Scientist: The target is large ribosomal subunit protein bL21 from Planctomycetota: MYAIIKDRGKQYKVRAGERHLIDLKANAQIGETVEFHDILVYSDEGGNAAFRAADNKNAKVIAEIEGMKKTAKSMTIKFRRRKESMTRKGHREKYTQIKIKEILLG

The starting binder is a nanobody, numbered sequentially along its chain: QVQLVESGGGLVQAGGSLRLSCAASGFTFRFKDMAWFRRAPGKEREFVAAIELREGGTFYTDSVKGRFTISRDHAKNTVSLQMNSLRPEDTAVYYCATNAKGEGNNYWGQGTRVTVSA

The predicted pose of the binder on its target:
Amino acid sequence: MYAIIKDRGKQYKVRAGERHLIDLKANAQIGETVEFHDILVYSDEGGNAAFRAADNKNAKVIAEIEGMKKTAKSMTIKFRRRKESMTRKGHREKYTQIKIKEILLG
Amino acid sequence: QVQLVESGGGLVQAGGSLRLSCAASGFTFRFKDMAWFRRAPGKEREFVAAIELREGGTFYTDSVKGRFTISRDHAKNTVSLQMNSLRPEDTAVYYCATNAKGEGNNYWGQGTRVTVSA
């Protein structure tokens, strides 16, 4: 069973028990429960699938905040233009790590 | 009775294009959205793309975004999937699907096979 959620313009294919990195959520506290209500797709173990599951108002994905995580450094594509005078350097993108607890279909 | 019929599948080389079409029929229209799913051998059904009937919004799974385009023709009650820059991993049976009146189940077509050779 999986769901595809949309959060802040990005899609995540999720299953219960999985860990995912989502866009950094300001003021997130470890152990905090978050809910995702914008469910685009679900698919169950029997191979049934739906786009915009029935009555999506009751459907949600429940996750728990596990913390913040940084990725490996990334560099901008502007190296040539900024090589001479730029001190701009790579930075690590910050993400909120979550653990998917439940996928509820109402 | 609602009926969905897919067409346009076939064999194509990697980098090529195909256009799938889904014709829907049913005299009392209760569909909210139309979507394409696919199933590769031994795998679960994967969402590919969808178009909302009333608002025209489109959605794509990340692996096809920028390569596939879903569109619809209101007058003909059809939905098309233009598939460009095809890759071997796009090989699957493609199914057209729609919701019935907010139920959790889709109506499905029989599928059209797409094979992308290296």
């Amino acid at each position: 069973m999986y769901a595809i959620i949309k959060d802040r313009g990005k899609q995540y294919k999720v299953r219960a028990g999985e860990r995912h990195l989502i866009d950094l959520k300001a003021n997130a506290q470890i152990g905090e429960t978050v809910e995702f209500h914008d469910i685009l797709v679900y698919s169950d173990e029997g191979g049934n699938a739906a786009f915009r599951a029935a009555d999506n108002k009751n459907a949600k994905v429940i996750a728990e905040i596990e913390g913040m995580k940084k990725t490996a450094k990334s560099m901008t594509i502007k190296f040539r233009r900024r090589k001479e005078s730029m001190t701009r350097k790579g930075h690590r993108e910050k993400y909120t790590q979550i653990k998917i607890k439940e996928i509820l279909l109402g | 009775q609602v009926q969905l019929v897919e067409s346009g599948g076939g064999l194509v080389q990697a980098g090529g294009s195909l256009r799938l079409s889904c014709a829907a029929s049913g005299f009392t229209f209760r569909f909210k959205d139309m979507a394409w799913f696919r199933r590769a051998p031994g795998k679960e059904r994967e969402f590919v793309a969808a178009i909302e009937l009333r608002e025209g919004g489109t959605f794509y799974t990340d692996s096809v975004k920028g390569r596939f385009t879903i569109s619809r023709d209101h007058a003909k009650n059809t939905v098309s999937l233009q598939m460009n820059s095809l890759r071997p991993e796009d090989t699957a049976v493609y199914y057209c699907a729609t919701n019935a009146k907010g139920e959790g189940n889709n109506y499905w077509g029989q599928g059209t096979r797409v094979t992308v050779s290296a």

Colleague: All the structures and mutation effects we discuss are computed predictions, not measurements.

Scientist: The first trial makes A35I and E52Q in the binder. Ala35 rests against target Phe51, and Glu52 forms a salt bridge with target Arg52. What does the pair do to binding?

Colleague: Predicted binding holds steady, so the starting design remains the baseline, our best so far. Ile35 still meets Phe51, while Gln52 only grazes Arg52. Either the salt bridge matters little or the larger isoleucine offsets its loss.

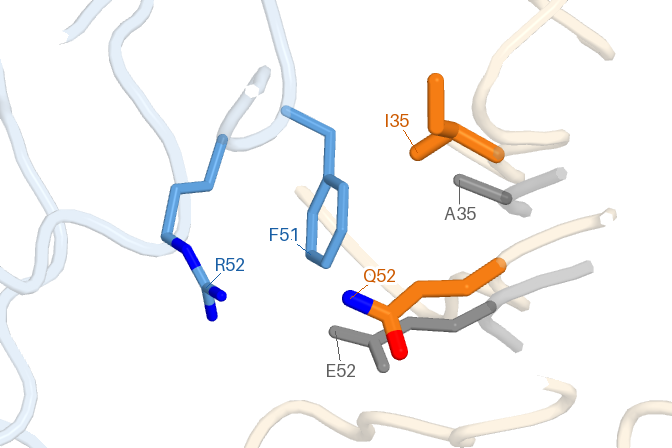
A35I and E52Q beside target Phe51 and Arg52, with old side chains gray, new ones orange and target residues blue. The close-ups each come from a single predicted structure, whose polar contacts are dashed; some don't hold up in repeat predictions, and the text doesn't count them.

Scientist: Binder Asn106 hydrogen-bonds to the backbone of target Ala49 and touches target Ala50. What would you expect from N106L?

Colleague: Expect much weaker binding, so the baseline stays. No reliable bound arrangement emerges. Leucine's side chain cannot make that hydrogen bond, which may be the cost here.

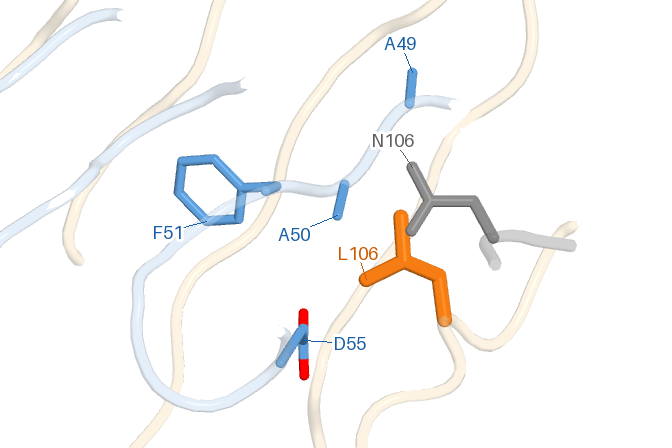
N106L near target Ala49, Ala50, Phe51 and Asp55.

Scientist: How would E55D with G104L change engagement? Binder Glu55 has no lasting contact, and Gly104 makes a backbone hydrogen bond to target Tyr42.

Colleague: Modelled engagement is about the same, and neither is kept. Asp55 stays clear of the target, and Leu104 trades the hydrogen bond for contact with target Leu105. Binder Asn99 and Lys101 gain packing against target Phe51 and Asp55 respectively, but binder Phe47 and Ala50 leave Phe51. The gains and losses may cancel.

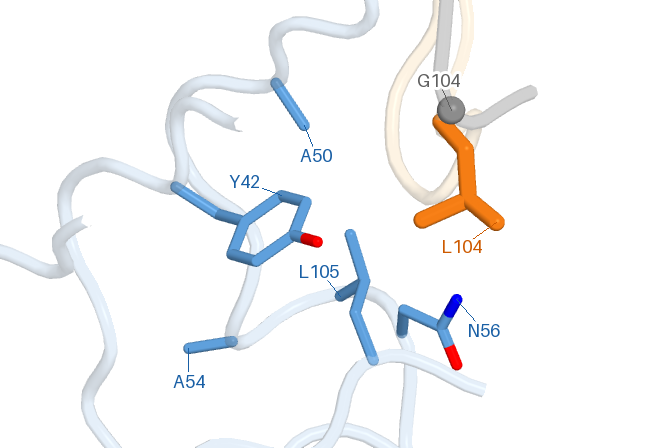
G104L with target Tyr42, Ala50 and Leu105 among its neighbours.

Scientist: What does A35I with N106L do? That changes the alanine against target Phe51 and the asparagine bonded to target Ala49.

Colleague: It strengthens predicted binding, and both mutations enter the baseline. Ile35 lies against Phe51 and Leu106 against Ala49, although binder Glu44 now approaches the similarly charged target Glu45. Since N106L alone fares so poorly, A35I makes the difference in this setting. Perhaps fuller packing at Phe51 steadies the interface enough for a hydrophobic contact to replace a hydrogen bond.

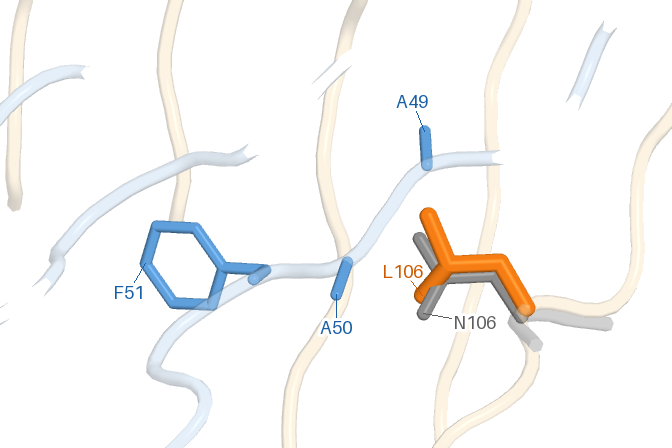
N106L beside target Ala49, Ala50 and Phe51.

Scientist: Binder Lys32 sits near target Arg52, a like charge, while Glu52 pairs with that arginine. Phe59 covers target Leu40, Phe51 and Arg52, and Leu106 touches target Ala49. What would you expect from K32G, E52Y, F59G and L106F?

Colleague: Expect far weaker binding; none is carried forward. The binder has no dependable placement. Removing the Phe59 ring is a plausible cause, but this trial cannot separate the four mutations.

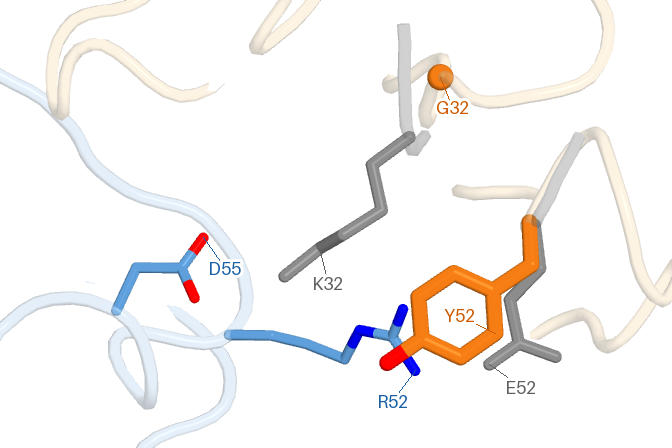
E52Y and K32G laid onto the earlier design's pose, near target Arg52 and Asp55.

Scientist: Binder Asn99 only brushes target Phe51. How would N99M change engagement?

Colleague: It sharply weakens predicted engagement and is dropped. There is no trustworthy complex to inspect, but the longer methionine may not fit so close to the target's strand.

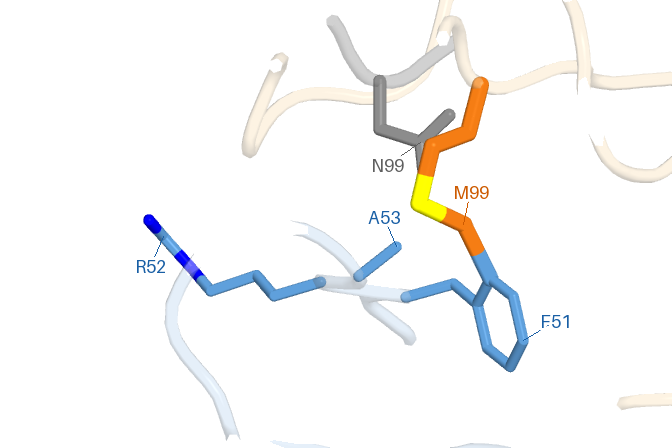
N99M beside target Phe51, Arg52 and Ala53.

Scientist: Binder Arg30 makes no consistent contact. What does R30S do?

Colleague: Nothing notable in the prediction, so the baseline stands. Serine also stays off the target, which probably explains the indifference.

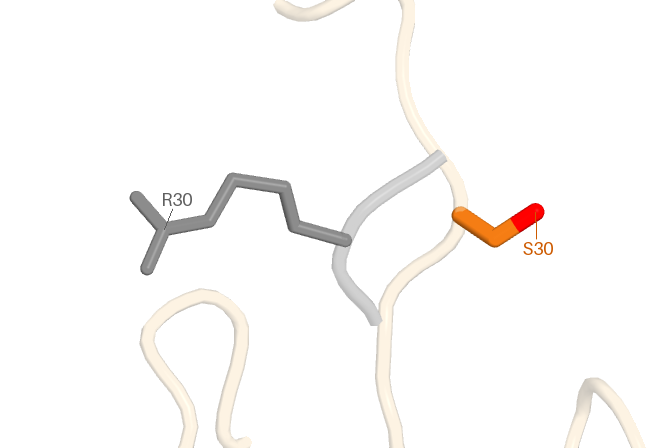
R30S, with no target residue close enough to be drawn.

Scientist: Binder Asp33 touches target Phe51 and forms a salt bridge with target Arg52. Asn99, Glu103 and Gly104 skim target Phe51, Asp55 and Ala49 respectively. What would you expect from D33S, N99S, E103S and G104K?

Colleague: Expect roughly unchanged binding, with no change of baseline. Ser33 still meets Phe51, and the other three have no persistent contacts. The salt bridge looks dispensable in this combination, and tolerance of serine at 99 fits the idea that methionine is too large.

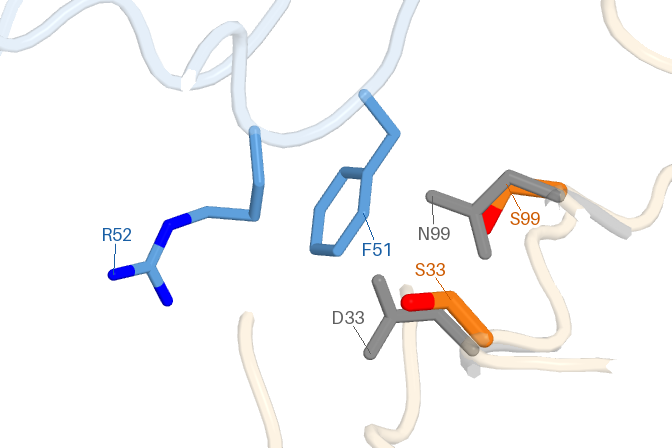
D33S and N99S beside target Phe51 and Arg52.

Scientist: Binder Asp33, Ile35, Ala50 and Phe59 all touch target Phe51. How would D33W, I35Y, A50F and F59Q change engagement?

Colleague: Computed engagement falls steeply, and the set is discarded. No clear binding mode remains. Three new aromatic side chains may crowd the space Phe51 occupies, though losing Phe59 could be enough.

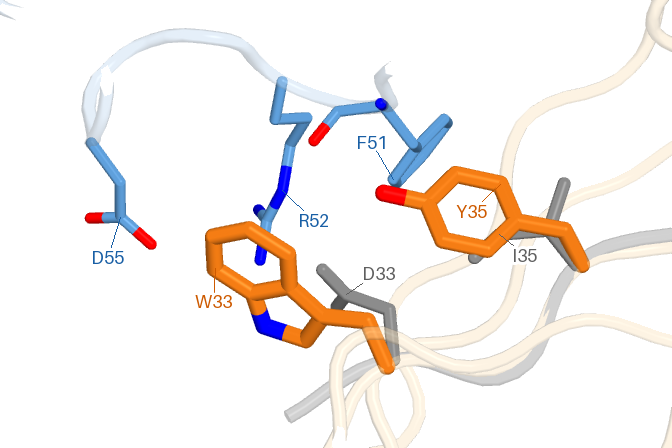
D33W and I35Y laid onto the earlier design's pose, near target Phe51, Arg52 and Asp55.

Scientist: What do A50T, F59G, E103R and L106F do? Binder Ala50 and Phe59 share target Phe51, Glu103 grazes target Asp55, and Leu106 meets target Ala49.

Colleague: They greatly weaken predicted binding, so the baseline holds. The binder's position becomes uncertain. F59G and L106F also appear together in an earlier large loss, which casts suspicion on them without isolating either.

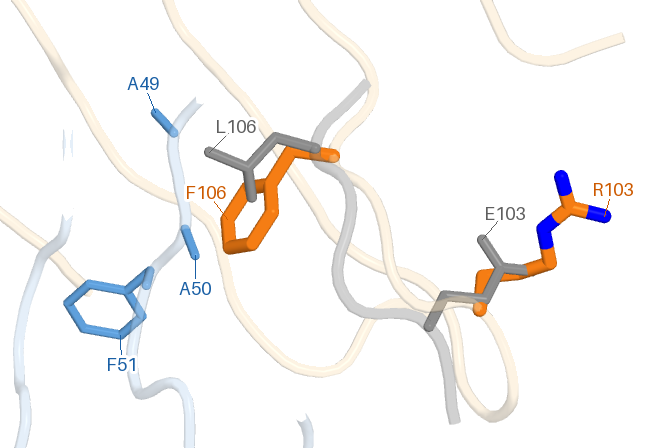
L106F and E103R laid onto the earlier design's pose, near target Ala49, Ala50 and Phe51.

Scientist: What would you expect from F59L alone, replacing the ring that spans target Leu40, Phe51 and Arg52?

Colleague: Expect much weaker binding; Phe59 stays. The variant yields no convincing complex. Being hydrophobic is apparently insufficient here, and a broad, flat ring may be needed to reach all three residues.

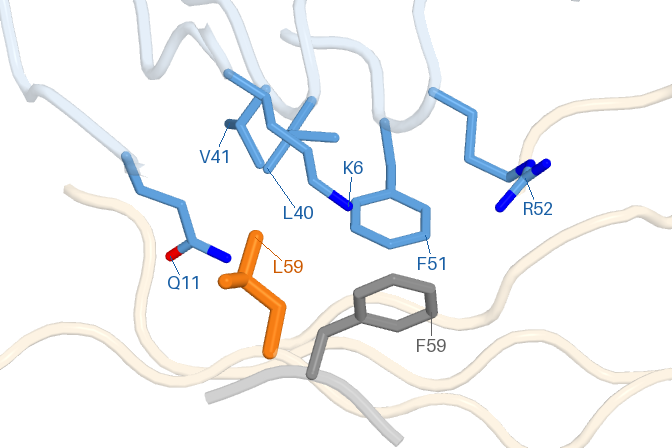
F59L among target residues including Leu40, Phe51 and Arg52.

Scientist: Binder Gly102 has no stable contact, and Leu106 rests on target Ala49. How would G102H with L106Y change engagement?

Colleague: It weakens modelled engagement, and neither is kept. His102 finds no regular partner. Tyr106 shifts to target Ala50 and hydrogen-bonds to the backbone of target Phe51. That bond may not repay the lost leucine packing, though an effect of histidine cannot be excluded.

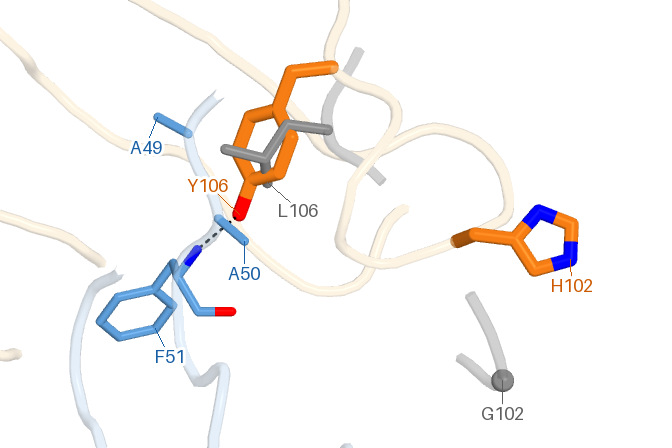
L106Y and G102H with target Ala49, Ala50 and Phe51.

Scientist: What does L106F do by itself, at that same contact with target Ala49?

Colleague: It weakens predicted binding severely, so Leu106 remains. No placement is reliable enough to read contacts from. Rigid rings seem to suit this spot poorly, and tyrosine's hydrogen bond may have softened the penalty in the previous trial.

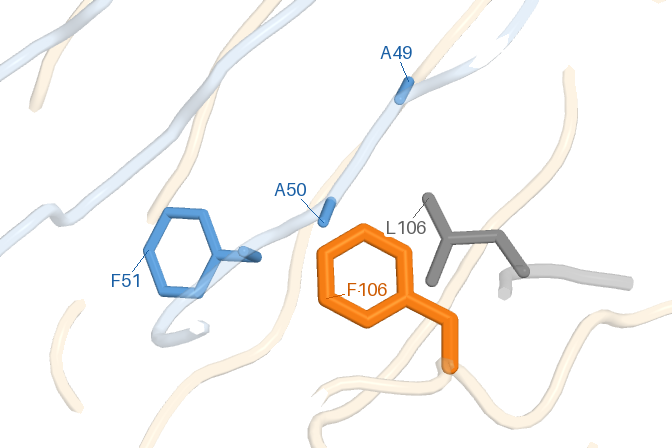
L106F beside target Ala49, Ala50 and Phe51.

Scientist: In this baseline, binder Gly104 has only a glancing contact with target Ala49. What would you expect from G104L alone?

Colleague: Expect stronger binding, probably, and it joins the baseline. Leu104 reaches target Ala50 and Leu105, plausibly burying more hydrophobic surface. Earlier, alongside E55D, the same mutation brings no gain, but there the glycine has a hydrogen bond to target Tyr42 to lose.

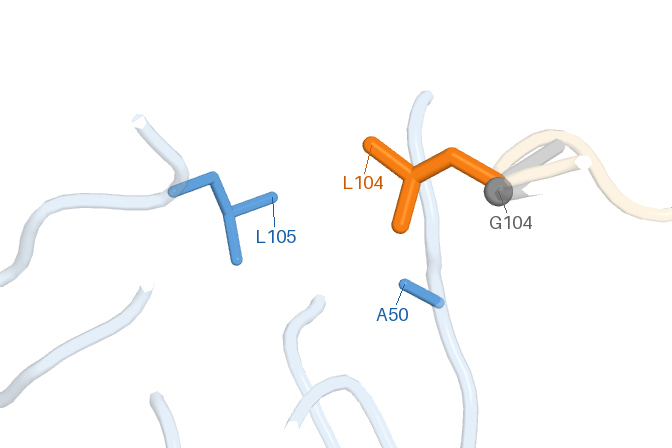
G104L beside target Ala50 and Leu105.

Scientist: How would R30S, E52Q, A100K and N105R change engagement? Of the old binder residues, only Glu52 has a steady partner, lying against target Arg52 in a salt bridge.

Colleague: They strengthen predicted engagement, and all four enter the baseline. Gln52 keeps the packing without the salt bridge, while the other three still make no lasting contact. The contacts don't explain the gain, and no single mutation can take the credit.

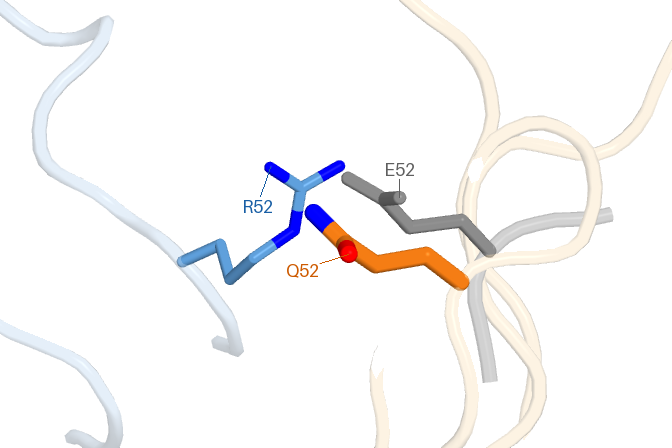
E52Q beside target Arg52.

Scientist: Binder Lys32 now hydrogen-bonds to the backbone of target Arg52, despite their like charges, and forms a salt bridge with target Asp55. Gln52 leans on that arginine. What would you expect from K32S with Q52Y?

Colleague: Expect far weaker binding; the baseline stays. Ser32 loses the lysine's contacts. Tyr52 spreads over target Leu40, Phe51 and Arg52, and binder Glu55 gains a salt bridge to Arg52. However, binder Phe47 and Phe59 both lose Phe51, and Phe59 also loses Arg52. Tyrosine may displace better packing, or the missing lysine may be responsible.

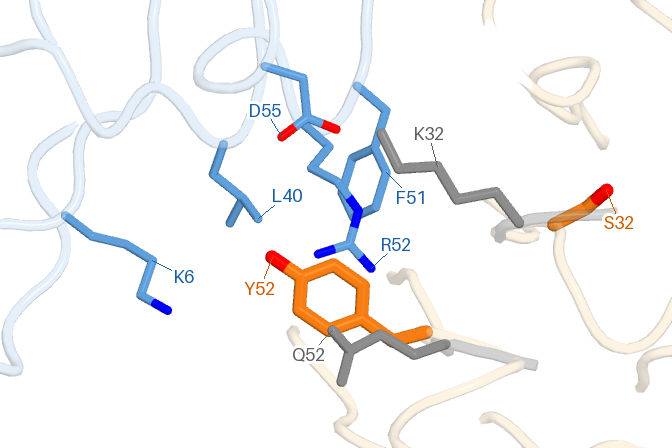
Q52Y and K32S near target Leu40, Phe51, Arg52 and Asp55.

Scientist: What does K32I with F59I do? The lysine holds target Arg52 and Asp55, and the phenylalanine covers target Leu40, Phe51 and Arg52.

Colleague: It greatly weakens computed binding, and neither is kept. Ile32 scarcely reaches Arg52, Ile59 retains only Leu40 and Phe51, and binder Tyr60 loses its backbone hydrogen bond to target Gln11. This fits a need for the ring at 59, although losing the lysine's polar contacts may contribute.

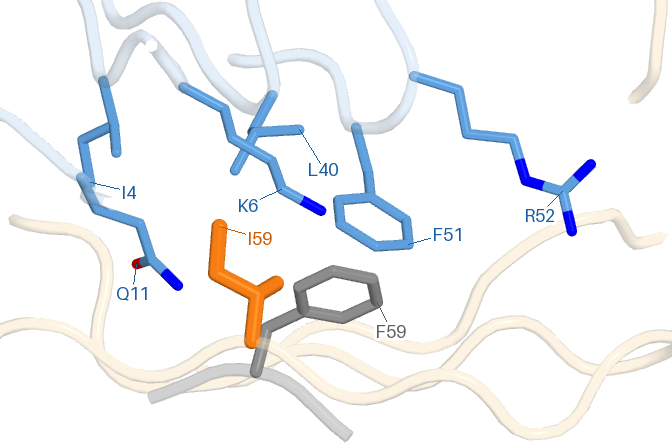
F59I among target residues including Gln11, Leu40, Phe51 and Arg52.

Scientist: Which design is best overall?

Colleague: The one carrying R30S, A35I, E52Q, A100K, G104L, N105R and N106L, predicted to bind far better than the start: QVQLVESGGGLVQAGGSLRLSCAASGFTFSFKDMIWFRRAPGKEREFVAAIQLREGGTFYTDSVKGRFTISRDHAKNTVSLQMNSLRPEDTAVYYCATNKKGELRLYWGQGTRVTVSA

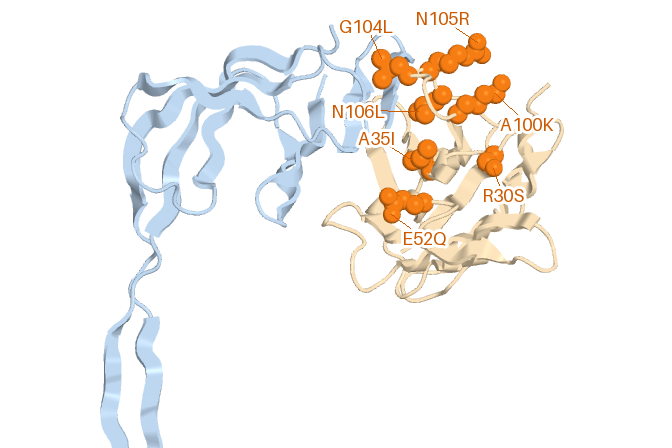
The final complex, with the target pale blue, the binder pale orange and side chains that differ from the start as orange spheres.

Scientist: What does this target want from a binder?

Colleague: The predictions favor a snug, mostly hydrophobic cradle for target Phe51, built from binder Asp33, Ile35, Phe47, Ala50 and Phe59. They also favor leucine at 106, when paired with Ile35, against target Ala49 and Ala50, and leucine at 104 reaching target Leu105.

Polar binder residues line the edge: Lys32 meets target Arg52 and Asp55, Gln52 lies along that arginine, and the compact Asn99 bonds to Phe51's backbone. Framework residues Phe37, Glu44, Arg45, Tyr60 and Trp108 add contacts, though no trial varies them or Phe47.

The predictions argue against replacing Phe59, putting methionine at 99 or an aromatic ring at 106, and, less certainly, crowding Phe51 with new rings. They also favor judging mutations in context, since both leucines help only in particular backgrounds.